# Nanobody mutants against the OCT domain of Obg

The target was the OCT domain of the GTPase Obg from Corynebacterium melassecola.

Target sequence: VVHRTKGQFQIKPDPEVQGGFIITGEKPERWILQTDFENDEAVGYLADRLSKLGIEDGLRKAGAHVGANVTIGGISFEWEP

Starting nanobody, numbered sequentially along the chain: QVQLVESGGGLVQPGGSLRLSCAASGFSISDYVLTWVRQAPGKGPEWIADIYPSGSIDRDDSTKGRFTISRDNAKNTLYLQMTSLKPEDTALYYCTARRRLSPDSSLRLTYRGPGTQVTVSS

Predicted complex (target, then binder):
Amino acid sequence: VVHRTKGQFQIKPDPEVQGGFIITGEKPERWILQTDFENDEAVGYLADRLSKLGIEDGLRKAGAHVGANVTIGGISFEWEP
Amino acid sequence: QVQLVESGGGLVQPGGSLRLSCAASGFSISDYVLTWVRQAPGKGPEWIADIYPSGSIDRDDSTKGRFTISRDNAKNTLYLQMTSLKPEDTALYYCTARRRLSPDSSLRLTYRGPGTQVTVSS
């Protein structure tokens, strides 16, 4: 575990992707599953919730490089601060 | 269901031309940065060009004079016009689409197609 916020989520190195991270936790995984990625408003709402939960701060503290793969709930993202 | 599907590849002689298409379904390309990438067997991926929602284009210098990226939002399709093709252009060509989750987000959602093969041989 590279970073953990108490009871909300964990950030771990991705064993299958060098320099990548996997984020786990009931809230972020559920939010991913519930999001219609074809709906811009829903995607914006997801972004707000992930930020407020501290996901971006956690990735920053974990030392994610620009372009790092980030997987949440089976969906891949790229880190670009 | 989101999908990107490339087409237009094939066998072409050196000096020839091809126009590749990347058709998107399940989302509108207008809000995405669209990219062409190629990969030859046994080599890493090689970026060709980006086209931004604004219409701005960034291109790799090595193909700048021969390859032109464009898009047609009404047809939800990205294009790569290739001219003066050389054997070293032989590769699998694929497109990607990416956008930030929001203007302030440090996370980008990305999609990638399976690619279309371009083979340049006499």

All structures and binding outcomes described here were predicted computationally, not measured.

## CDR3 and the target's strands and helices

The predicted effect of T110->V on binding was positive. In the binder's CDR3, threonine had touched only target E78, whereas valine lay against both F77 and E78 and formed a backbone hydrogen bond with S76. The nonpolar side chain probably helped the loop settle along this strand. Binder F27, R98 and R99 also gained contacts with target E38, E78 and F37, respectively. The change was carried forward.

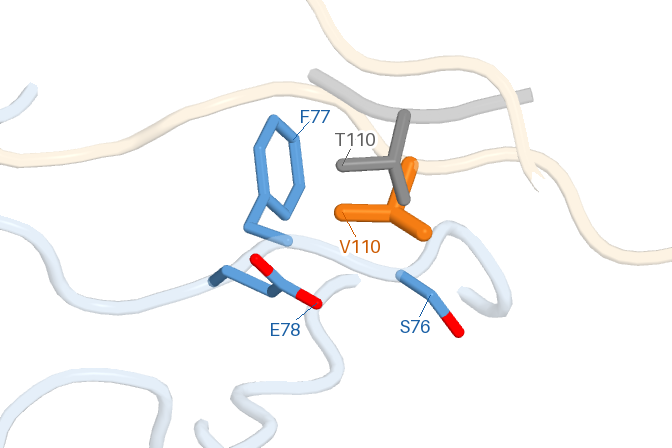
T110->V beside target S76, F77 and E78, with the old side chain in gray, the new one in orange and target residues in blue. Dashes in these pictures mark polar contacts in a single prediction; a bond that most other predictions lack is treated as absent in the text.

Next to the best design so far, the mutant combining F27->S and S106->F was predicted to bind worse. In CDR1, serine replaced packing against target E38 with a hydrogen bond. In CDR3, phenylalanine reached target L50, S51, I55 and L59, but binder positions 105 and 106 both lost their hydrogen bonds to target E56. Either change could have been responsible, and neither was kept.

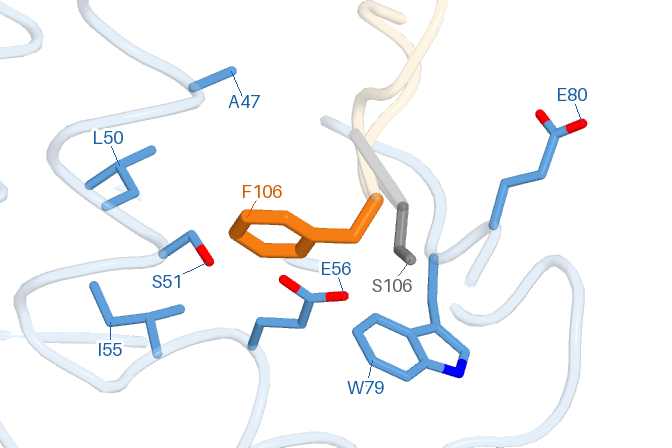
S106->F among target residues including L50, S51, I55, E56 and W79.

The modelled interface after L101->I was plausibly as stable as before. Both isomers rested on target V43, A47 and F77, suggesting that this hydrophobic patch tolerated different branching. Leucine was retained.

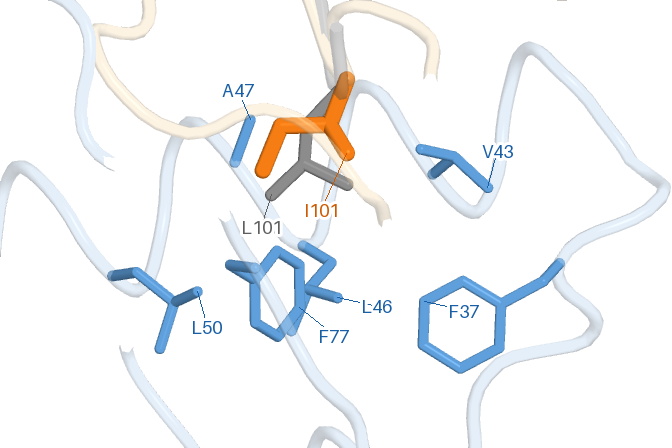
L101->I with nearby target residues including V43, A47 and F77.

Once L107->K was made, the binder was expected to grip the target far more loosely than the best design so far. Leucine had sat against target V70 and F77, while the lysine mutant could not be placed reliably and was dropped. The cost of burying a charge on that nonpolar surface was a likely cause.

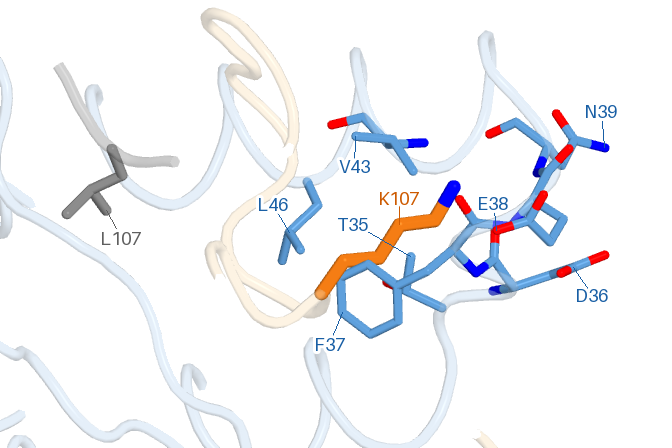
The L107->K mutant laid onto the earlier design's pose, with target residues including F37, E38 and V43.

With L101->N, the predicted association seemed to deteriorate sharply. Asparagine made no lasting contact where leucine had covered target V43, A47 and F77. The binder shifted, picking up other contacts but losing the hydrogen bonds from its R100 and S105 to target E80 and E56. Given the tolerance of isoleucine, the position appeared to need a hydrophobic side chain, and leucine stayed.

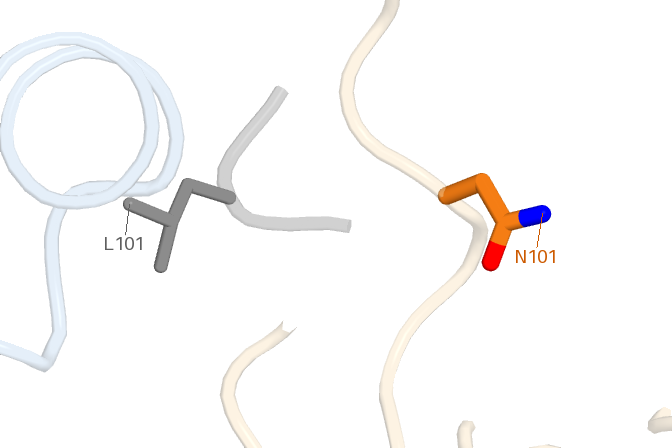
L101->N, with the old binder laid onto the new pose.

The computed effect of L107->I on binding was negative. Isoleucine still touched target F77 but met W79 in place of V70, and binder R99 lost its hydrogen bond to the backbone of target F37. Shape therefore seemed to matter more here than at binder position 101. The change was discarded.

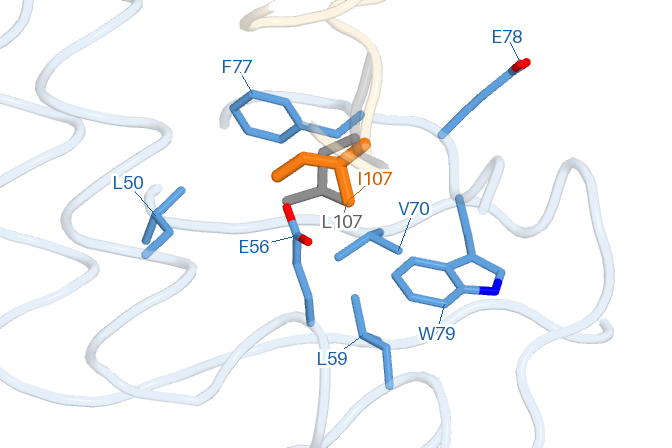
L107->I near target residues including V70, F77 and W79.

Compared with the best design so far, the mutant carrying R108->F and V110->Y was predicted to bind worse. Both aromatic residues preserved the backbone hydrogen bonds to the target strand, but the salt bridges from binder R108 to target E78 and E80 disappeared. Binder R98 gained a salt bridge to target E80, while binder F27 and R99 lost contacts with target E38 and F37. The decline could not be assigned to one change, and both were set aside.

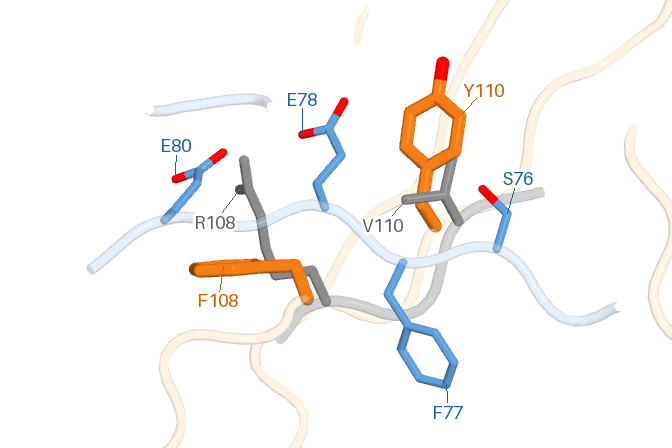
R108->F and V110->Y along target S76, F77, E78 and E80.

After S106->L and V110->H, the modelled interface was plausibly less stable. Leucine kept the serine's contacts and added packing against target E56. Histidine hydrogen-bonded to target E78 but gave up valine's contacts with S76 and F77, and the contacts gained earlier by binder F27, R98 and R99 vanished. This pattern pointed toward the histidine, although it was not tested alone. Neither change was kept.

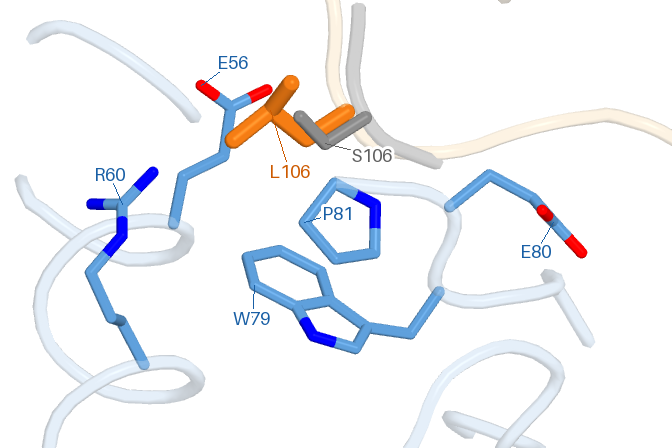
S106->L beside target E56, R60, W79, E80 and P81.

## CDR1, CDR3 and the acidic residues around the hydrophobic patch

Once D31->K was made, the binder was predicted to hold the target more tightly than the best design so far. The CDR1 aspartate had made no stable contact and, in the starting design, lay near the like charge of target D40. Lysine packed against D40 and formed a salt bridge with it, probably turning repulsion into attraction. The change was carried forward alongside V110.

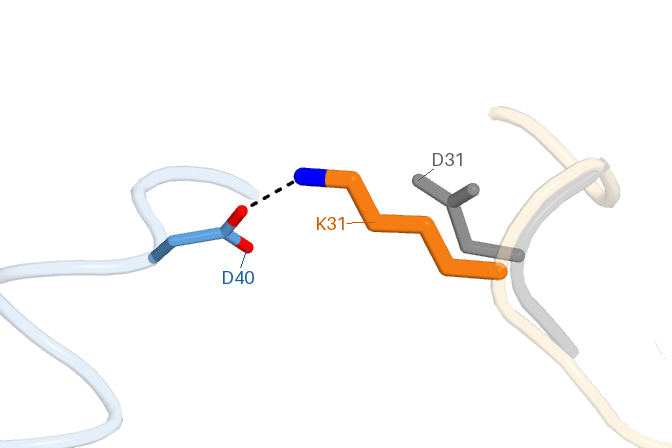
D31->K beside target D40.

With S28->H, the predicted association seemed to hold. This CDR1 position hydrogen-bonded to target E38 through its backbone both before and after, which may explain why the side chain mattered little. Serine was retained.

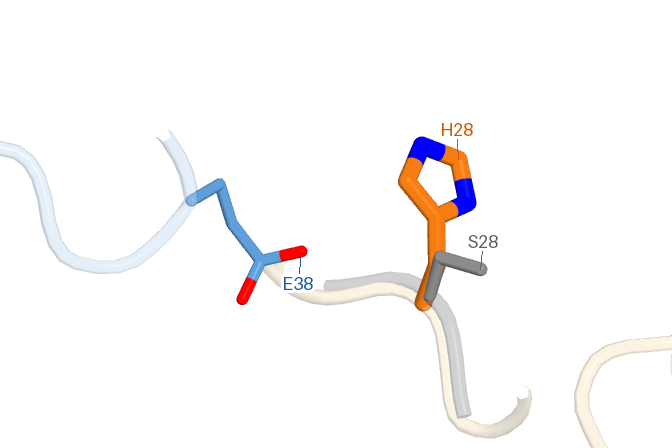
S28->H next to target E38.

The predicted effect of L107->H on binding was strongly negative. As with lysine, replacing the leucine that covered target V70 and F77 left no reliable binding arrangement. A polar ring presumably suited this surface poorly, and the mutant was dropped.

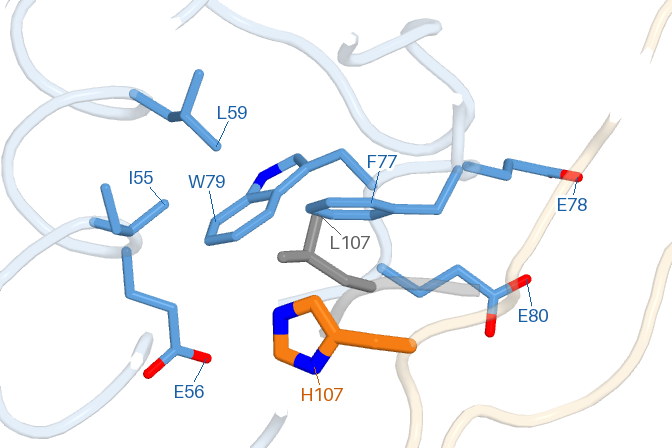
L107->H with target residues including L59, F77 and W79.

Next to the best design so far, the mutant with R98->K and R108->V was predicted to bind better. Lysine preserved the salt bridge to target E78. Valine lost the salt bridges to target E78 and E80 but kept the backbone hydrogen bond with the former and packing against the latter, while binder L107 additionally reached target W79. Valine's preference for extended backbones may have helped, but the contacts did not clearly explain the gain, and neither change was isolated. Both were carried forward.

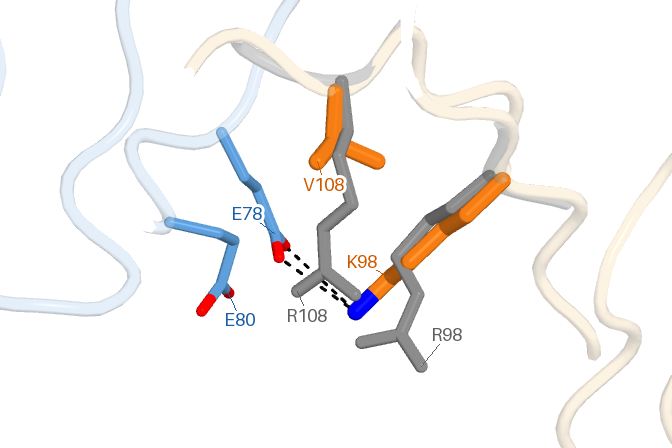
R108->V and R98->K with target E78 and E80.

The modelled interface after F27->G and Y32->R was plausibly far less stable. Glycine only grazed target E38, against which phenylalanine had packed, while arginine replaced tyrosine's hydrogen bond to E38 with a salt bridge. Binder K31 also stopped packing against target D40. Removing both aromatic rings may have loosened CDR1 more than the new charge pair could offset. The pair was discarded.

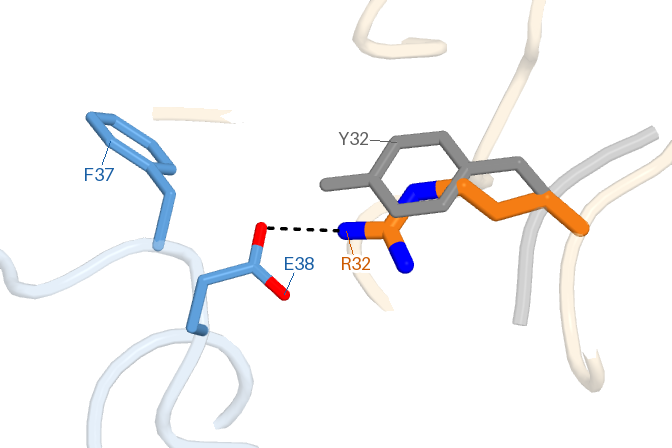
Y32->R beside target F37 and E38.

## CDR2 and the edges of the interface

Once S54->D and S56->D were made, the binder was expected to grip about as tightly as the best design so far. Neither CDR2 position engaged the target consistently, whether as serine or aspartate. Binder K31 lost its packing against target D40 at no evident cost. Both serines stayed.

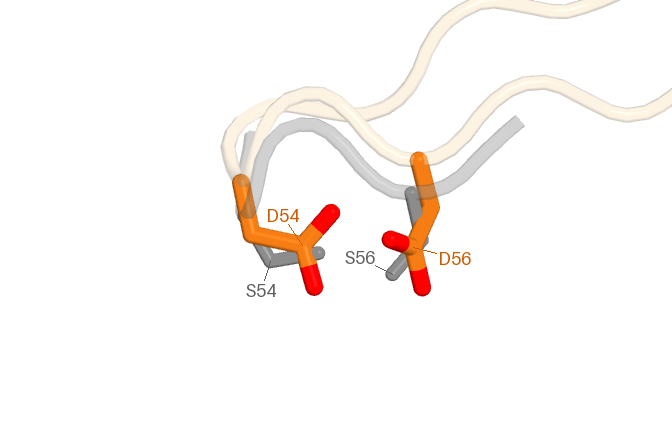
S54->D and S56->D, with no target residue close enough to be drawn.

With S106->Y, the computed association seemed unchanged. Tyrosine kept the serine's backbone hydrogen bonds to target E56 and E80 and its contacts with W79 and P81. It also leaned on E56, but binder L107 lost touch with target V70 and W79, so gain and loss may have cancelled. The change was not adopted.

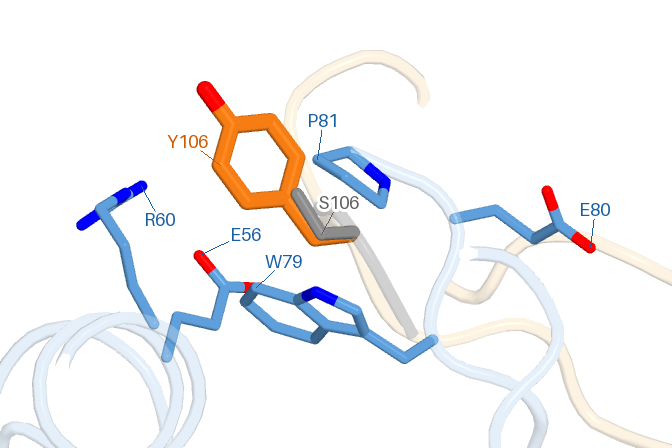
S106->Y among target E56, R60, W79, E80 and P81.

The predicted effect of D104->E on binding was neutral. Either acidic side chain at this CDR3 position made only marginal contact with target E56, so the extra length apparently offered nothing. Aspartate was retained.

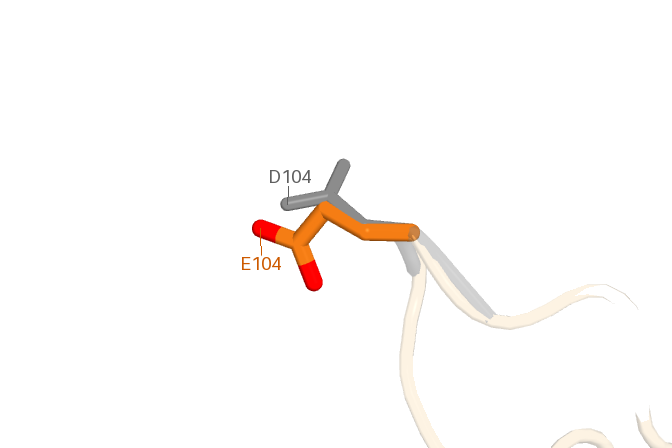
D104->E, with no target residue near enough to be shown.

Relative to the best design so far, the S28->N mutant was predicted to bind about equally well. Like serine and histidine, asparagine bonded to target E38 through its backbone. Binder K31 again lost packing against target D40 without apparent penalty, and serine stayed.

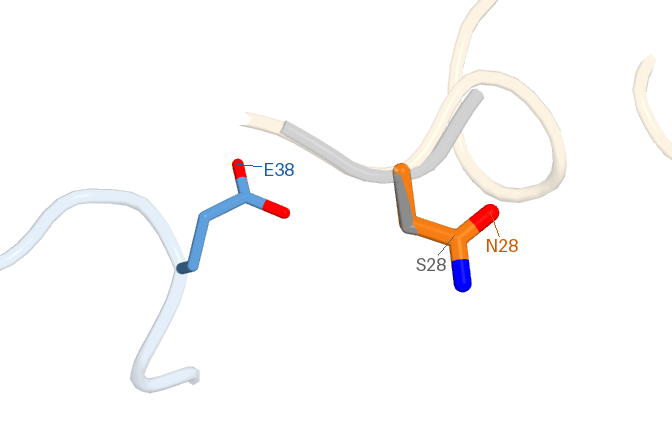
S28->N beside target E38.

After L101->F and S105->R, the modelled interface was plausibly less stable. Phenylalanine covered target V43, A47 and F77, as leucine had. Arginine exchanged serine's hydrogen bond to target E56 for a salt bridge with D48 and packing against A47 and S51. Binder K31 and L107 lost packing against target D40 and W79, respectively. The added bulk of either change may have disturbed the fit of CDR3, and neither was kept.

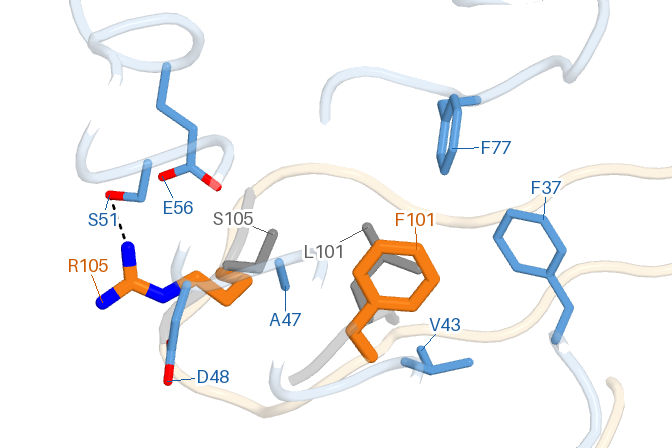
L101->F and S105->R with target residues including V43, A47, D48, E56 and F77.

## The interface as a whole

The best design overall carried D31->K, R98->K, R108->V and T110->V, and was predicted to bind far better than the starting nanobody, with a confidently modelled interface.

Final sequence: QVQLVESGGGLVQPGGSLRLSCAASGFSISKYVLTWVRQAPGKGPEWIADIYPSGSIDRDDSTKGRFTISRDNAKNTLYLQMTSLKPEDTALYYCTAKRRLSPDSSLVLVYRGPGTQVTVSS

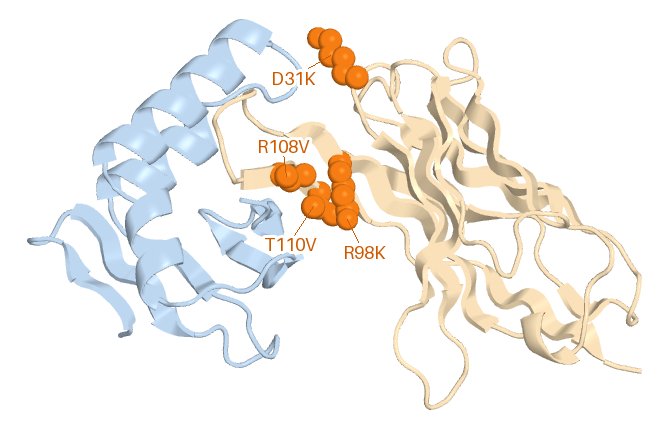
The whole final complex, with the target in pale blue, the binder in pale orange and side chains that differ from the start as orange spheres.

The predictions favored a CDR3 that laid hydrophobic side chains around target F77. Binder L101 also covered target V43 and A47, binder L107 met target V70 and W79, and binder L109 touched target F37. Position 101 accepted leucine or isoleucine, whereas position 107 preferred leucine to every alternative tried. Backbone hydrogen bonds joined binder positions 106, 108 and 110 to target E80, E78 and S76. Valine was favored at binder position 110 and, in combination with K98, at 108.

Around this core, the predictions favored positive charges facing the target's acidic residues, with binder K31 and R99 at target D40 and binder K98 at target E78. The best design also kept its aromatic F27 and Y32 beside target E38, and its small S105 bonded to target E56. Binder positions 28, 54, 56 and 104 tolerated the changes tried.

The predictions argued against polar or charged side chains at binder positions 101 and 107, an acidic residue at 31, and the joint removal of F27 and Y32. Paired changes that put a bulky ring into CDR3 also fared worse, even when they brought extra packing or a new salt bridge.